# A nanobody against an AsnC-family regulator

The starting design is a nanobody that sits across a helix and a neighbouring strand of its target, an AsnC-family transcriptional regulator from Rhodobacterales. All structures and binding outcomes here come from computation, with no laboratory measurement.

Target sequence: MRCVFVNIRCKPGTSYKVAEDIALREFHSELYSTSGPFDLLLKLYISDKDDVGKFINENLLQIPNIERTETTLTFKAF

Starting binder: QVQLVETGGGSVQAGDSLTLSCAASERLSSFRILGWYRQVPGKEREPVAALATISESTNYADSVEGRFTISRDNAKNTMYLRMSSLKPEDTAVYYCAAMRFIEGGGREYYWGQGTQVTVSS

Predicted starting complex, target first:
Amino acid sequence: MRCVFVNIRCKPGTSYKVAEDIALREFHSELYSTSGPFDLLLKLYISDKDDVGKFINENLLQIPNIERTETTLTFKAF
Amino acid sequence: QVQLVETGGGSVQAGDSLTLSCAASERLSSFRILGWYRQVPGKEREPVAALATISESTNYADSVEGRFTISRDNAKNTMYLRMSSLKPEDTAVYYCAAMRFIEGGGREYYWGQGTQVTVSS
Repeated sequence: MRCVFVNIRCKPGTSYKVAEDIALREFHSELYSTSGPFDLLLKLYISDKDDVGKFINENLLQIPNIERTETTLTFKAF
Repeated sequence: QVQLVETGGGSVQAGDSLTLSCAASERLSSFRILGWYRQVPGKEREPVAALATISESTNYADSVEGRFTISRDNAKNTMYLRMSSLKPEDTAVYYCAAMRFIEGGGREYYWGQGTQVTVSS
């Protein structure tokens, strides 16, 4: 499993709905609301065999009210 | 302490309908996801239906889509699973569940004790 962080910008007023819809998908994750240019920070684990971009596109970007995302890959946990 | 109590299980024949209820000790609006799971002996517990409390989005297992409906009554602090067109393969222990987001970014799940549903051919 590889740890990935995704910043999520939601349509105004929809971040709680987006957070719930992420939770419905039950992937292994943590989720925070944040200040700044994004509304949510998602920590998730993706199989080492999976394409990260494909996984995000198929599972996250299909959720209504997400305007854009910014993905940070990680290499080593300390 | 959050308590969830399922009722409404029992034995029915294939093709029958049955509605499960799950009473919560807190307001349903305090949870983000309400759900039903089931377990057949020797297999892992599997998701059946889920409802997001703000967005009202739902998610169903492929095997039950079109036959089962999750719903709720906030005034009674009760969620429901309406099961129609029941099949022998729906035989399982059914559990209700509720989820909150927690500080630290994770999720905390609360579970009922389970109720048996048996469908005979």

Numbering runs sequentially along each chain, without an antibody scheme. The binder's CDR1 and CDR2 gather around Glu20 on the target's helix, with the binder's Arg32 forming a salt bridge to it. CDR3 reaches the target's strand at Leu31 and Tyr32, while framework Tyr37 hydrogen-bonds to the target's Glu26.

Each step changes the binder and is compared with the reference, the best design so far.

## p.Ile54Arg and p.Gly105Ile

Ile54 lies against the target's Lys17 and Glu20, and Gly105 bonds backbone to backbone with the target's Leu31. Is this variant predicted to bind more tightly or more loosely?

Far more loosely, with no reliable pose. Charge repulsion near Lys17 or crowding at the strand could be responsible, but the changes cannot be separated.

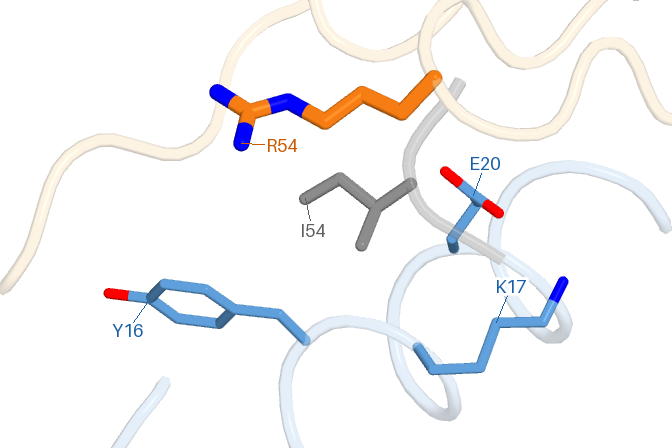
p.Ile54Arg (old side chain gray, new orange) beside target Tyr16, Lys17 and Glu20 (blue). Dashes in these pictures mark polar contacts in a single prediction; the text counts only contacts that most of the models share.

## p.Ser55Asp

Ser55 hydrogen-bonds to the target's Asp21 and, through backbone, Glu20. What happens to predicted binding with aspartate?

It gets much weaker, and no convincing pose emerges. The added negative charge probably repels both acidic neighbours.

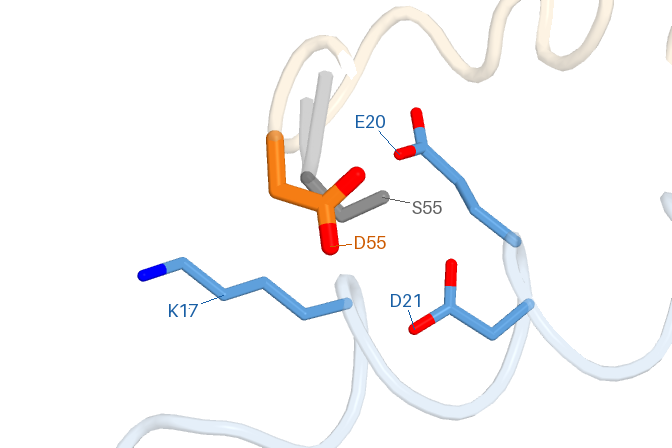
p.Ser55Asp overlaid on the earlier pose, near target Lys17, Glu20 and Asp21.

## p.Ala52Tyr

Ala52 rests against the target's Glu20. Does tyrosine make a weaker or stronger predicted partner?

Far weaker, it appears, with the placement left uncertain. A large ring likely cannot fit this close to the helix.

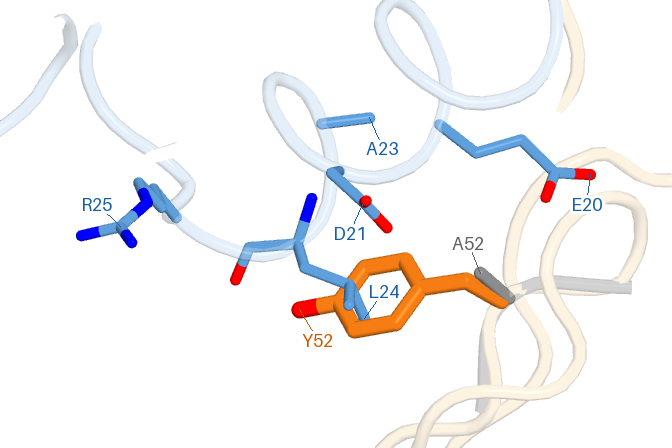
p.Ala52Tyr overlaid on the earlier pose, near target Glu20, Ala23 and Leu24.

## p.Ala52Gly

Here the methyl group resting on the target's Glu20 is removed. Is predicted binding tighter or looser?

Neither; it is about the same. Glycine only grazes Glu20 and Leu24, while the binder's Asn59 gains a hydrogen bond to the backbone of the target's Leu24. Smallness seems to matter more than the methyl itself. The reference keeps alanine.

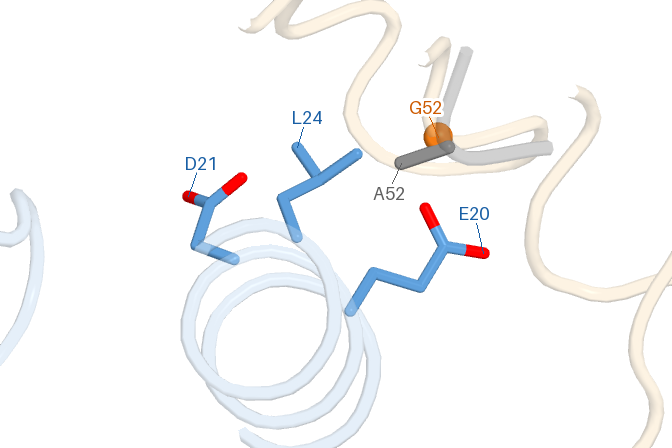
p.Ala52Gly with target Glu20, Asp21 and Leu24.

## p.Asn59Gln

Asn59 only brushes the target's Leu24. What happens to predicted binding with glutamine?

It improves. Gln59 settles against Leu24, probably because its extra methylene closes the gap. This variant becomes the reference.

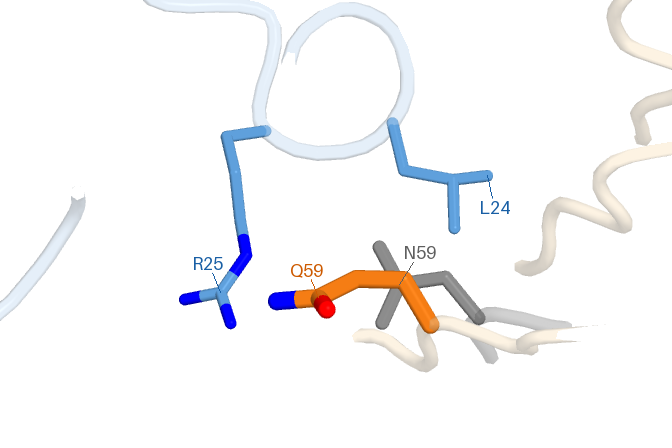
p.Asn59Gln with target Leu24 and Arg25.

## p.Gly105Lys

Gly105 pairs its backbone with the target's Leu31. Does lysine make a weaker or stronger predicted partner?

Much weaker, it appears, and no dependable pose remains. The pairing may need glycine's small size or unusual backbone freedom.

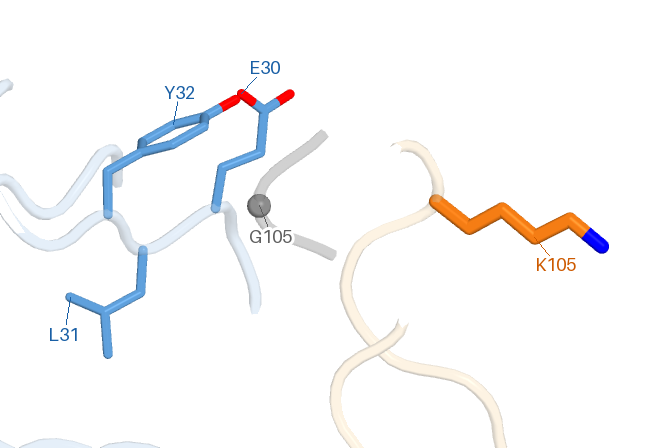
p.Gly105Lys overlaid on the earlier pose, near target Glu30, Leu31 and Tyr32.

## p.Gln59Trp

Gln59 leans on the target's Leu24. Is the tryptophan variant expected to bind more tightly or more loosely?

More loosely. Trp59 still meets Leu24, and the binder's Ala50 joins it, but the binder's Tyr37, Ala52 and Arg107 lose packing against the target's Glu26, Leu24 and Ala23, respectively. The bulky ring may shift the whole binder.

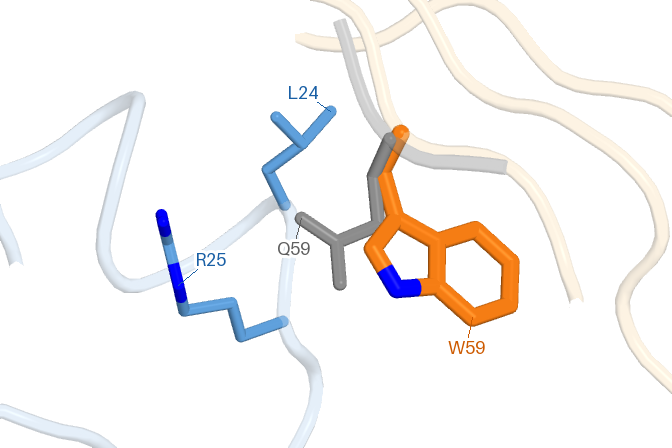
p.Gln59Trp with target Leu24 and Arg25.

## p.Ser57Arg

Ser57 hydrogen-bonds to the target's Asp21. What happens to predicted binding with arginine?

It gets weaker. Arg57 forms a salt bridge with Asp21 and reaches the target's Pro64, and the binder's Ser55 adds a hydrogen bond to Glu20. Yet the binder's Tyr37 loses packing on the target's Glu26. These contacts do not clearly explain the decline.

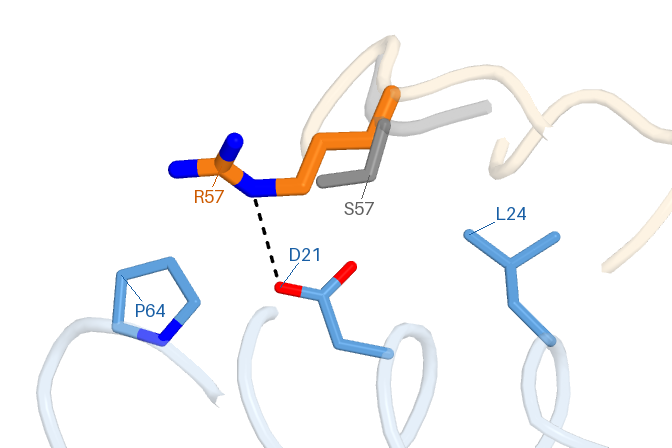
p.Ser57Arg with target Asp21, Leu24 and Pro64.

## p.Ile54Leu and p.Glu108Lys

Ile54 touches the target's Lys17 and Glu20, while Glu108 has no lasting target contact. Is this variant a weaker or stronger predicted partner?

Stronger, it appears. Leu54 keeps isoleucine's contacts and also reaches the target's Tyr16. Lys108 makes no steady contact, though its positive charge might suit this acidic site. Either change could explain the gain, and both enter the reference.

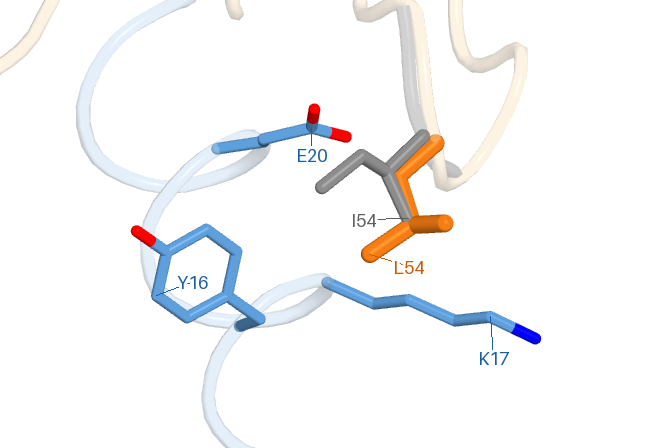
p.Ile54Leu with target Tyr16, Lys17 and Glu20.

## p.Arg107Met

Arg107 packs against and hydrogen-bonds to the target's Ala23 and His28. Is the methionine variant predicted to bind more tightly or more loosely?

Far more loosely. Met107 retains only the Ala23 packing, and the binder's Leu54 leaves the target's Tyr16. Methionine offers a long chain but lacks arginine's charged, hydrogen-bonding tip, which probably matters here.

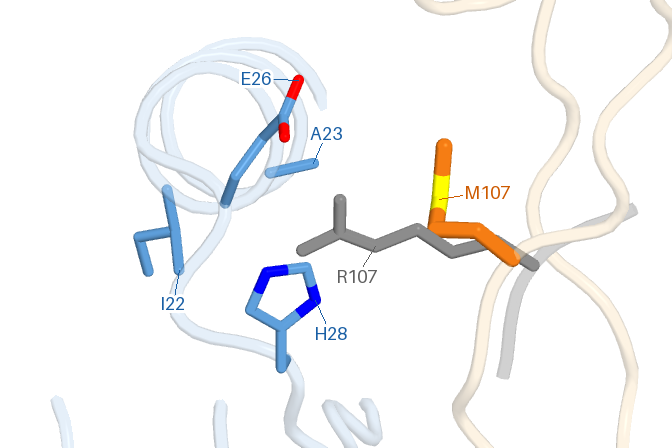
p.Arg107Met with target Ala23, Glu26 and His28.

## p.Thr53Tyr

Thr53 hydrogen-bonds to the target's Glu20. What happens to predicted binding with tyrosine?

It improves, giving a new reference. Tyr53 bonds to Glu20 through backbone. The binder's Phe101 gains packing on the target's Leu31, while its Ala52 loses Leu24. The ring may help indirectly, by adjusting how the loops sit.

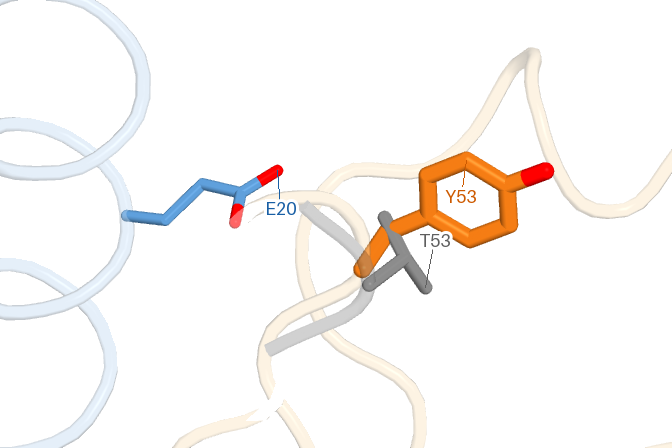
p.Thr53Tyr with target Glu20.

## p.Ile33Pro and p.Gly104Leu

Ile33 covers the target's Ala23 and Leu24, and Gly104's backbone bonds to the target's Tyr32. Is this variant a weaker or stronger predicted partner?

Far weaker, it appears. Both new residues keep those contacts, but packing along the helix is reshuffled, and the target's Glu20 loses its salt bridge with the binder's Arg32 and its packing with Leu54. Proline may distort CDR1, though leucine could share the blame.

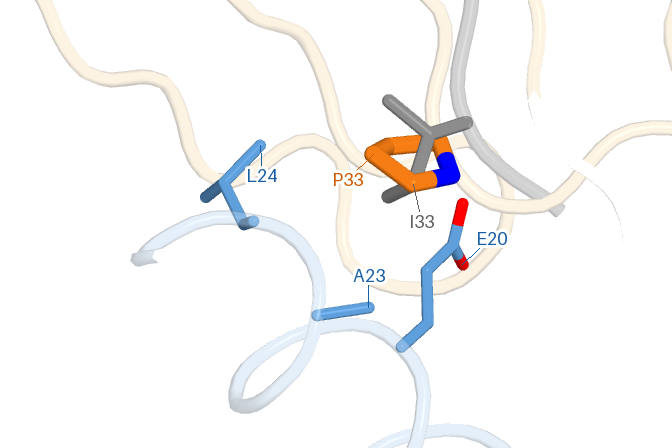
p.Ile33Pro with target Glu20, Ala23 and Leu24.

## p.Gly105Ser

Gly105 holds its backbone bond to the target's Leu31. Is the serine variant expected to bind more tightly or more loosely?

More loosely. Ser105 trades that bond for packing and a hydrogen bond with the target's Tyr32. The binder's Gly104 loses its own bond to that tyrosine, and Phe101 and Ile33 lose the target's Leu31 and Ala23, respectively. Even a small side chain seems to upset the strand pairing.

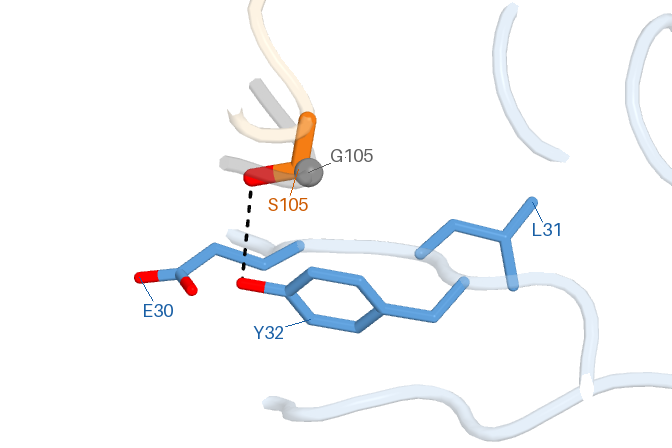
p.Gly105Ser with target Glu30, Leu31 and Tyr32.

## p.Ser57Asn and p.Arg107Pro

Ser57 bonds to the target's Asp21, and Arg107 now rests on the target's His28. What happens to predicted binding with this pair?

It gets much weaker. Asn57 preserves its bond, whereas Pro107 only skims the target's His28 and Ser29. Given the methionine result, losing arginine is the likelier cause, although neither change is tested alone.

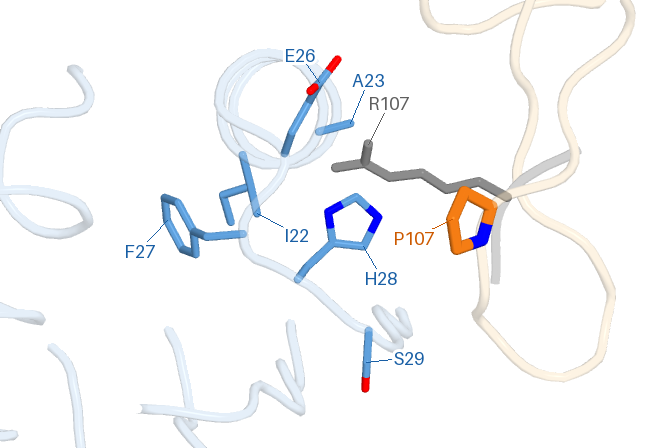
p.Arg107Pro with target Ala23, Glu26, His28 and Ser29.

## p.Tyr53Arg

Tyr53 bonds through backbone to the target's Glu20. Does arginine make a weaker or stronger predicted partner?

Far weaker, it appears. The backbone bond survives, but no salt bridge forms. The binder's Ile33 and Ala52 gain helix contacts while its Phe101 loses the target's Leu31. This again suggests an indirect effect on the loops, though the contacts hardly explain so large a drop.

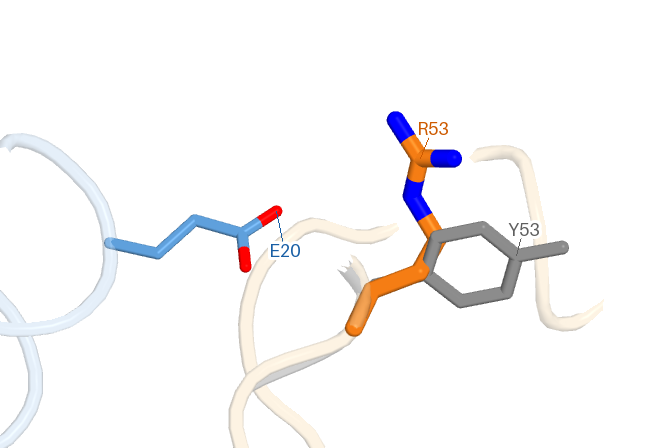
p.Tyr53Arg with target Glu20.

## p.Gly104Leu and p.Tyr109Phe

Gly104's backbone bonds to the target's Tyr32, and Tyr109 grazes the target's Glu26. Is this variant predicted to bind more tightly or more loosely?

More loosely. Leu104 keeps the bond, Phe109 has no persistent contact, and the binder's Phe101 leaves the target's Leu31. Either the added bulk or the missing hydroxyl might unsettle CDR3.

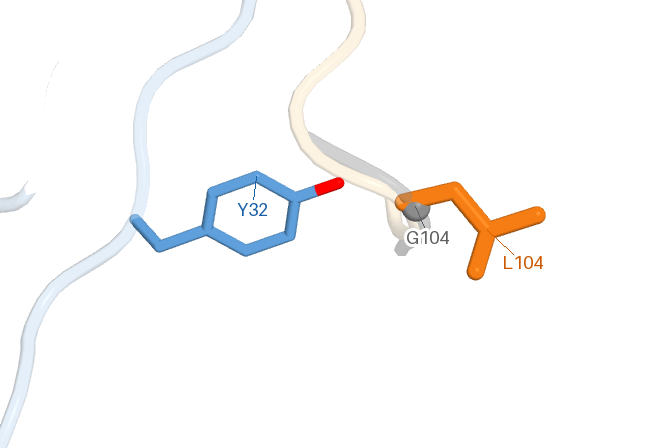
p.Gly104Leu with target Tyr32.

## p.Arg32Phe and p.Gly104Thr

The binder's Arg32 forms a salt bridge with the target's Glu20, and Gly104 bonds to the target's Tyr32. What happens to predicted binding with these changes?

It gets much weaker. Phe32 lies against the target's Tyr16 and Glu20 but cannot pair charges, while Thr104 keeps its backbone bond. The binder's Tyr53, Phe101 and Arg107 lose their holds on the target's Glu20, Leu31 and His28, despite new contacts elsewhere. The missing salt bridge is a plausible cause, but threonine may contribute.

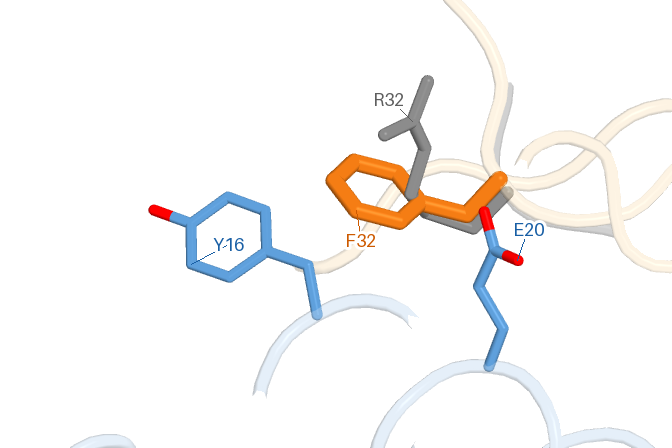
p.Arg32Phe with target Tyr16 and Glu20.

## What this target wants from a binder

The best design carries p.Thr53Tyr, p.Ile54Leu, p.Asn59Gln and p.Glu108Lys. It is predicted to bind far better than the start, with moderate confidence in the modelled interface.

Final binder: QVQLVETGGGSVQAGDSLTLSCAASERLSSFRILGWYRQVPGKEREPVAALAYLSESTQYADSVEGRFTISRDNAKNTMYLRMSSLKPEDTAVYYCAAMRFIEGGGRKYYWGQGTQVTVSS

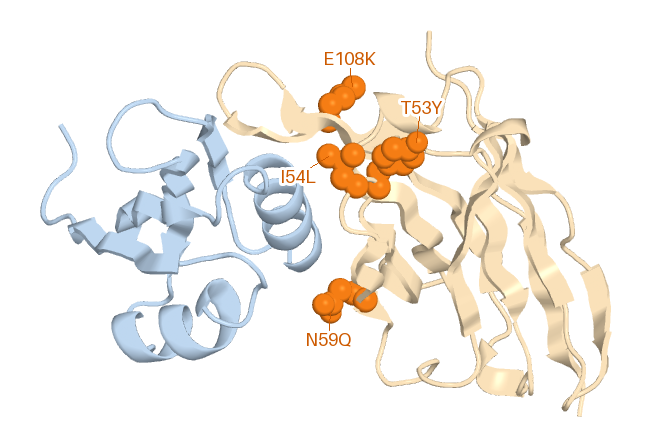
The final complex, with the target pale blue, the binder pale orange and the changed side chains as orange spheres.

Around the target's Glu20 and Asp21, the predictions favor a positive partner at binder position 32, a small residue at 52, tyrosine at 53, and small hydrogen-bonding serines at 55 and 57. Along the helix's nonpolar surface, they favor Ile33, Gln59 and Leu54, the last tested only alongside Lys108. Toward the target's strand and adjoining loop, they favor keeping the binder's Phe101, Gly105 and Arg107. Gly104 is also worth keeping, though it is never changed alone.

The predictions argue against negative charge at binder position 55, large rings at 52 or 59, arginine at 53 or 57, any side chain at 105, and loss of arginine at 107. They tend to favor designs that hold helix and strand together, since a new local contact often comes at a cost elsewhere.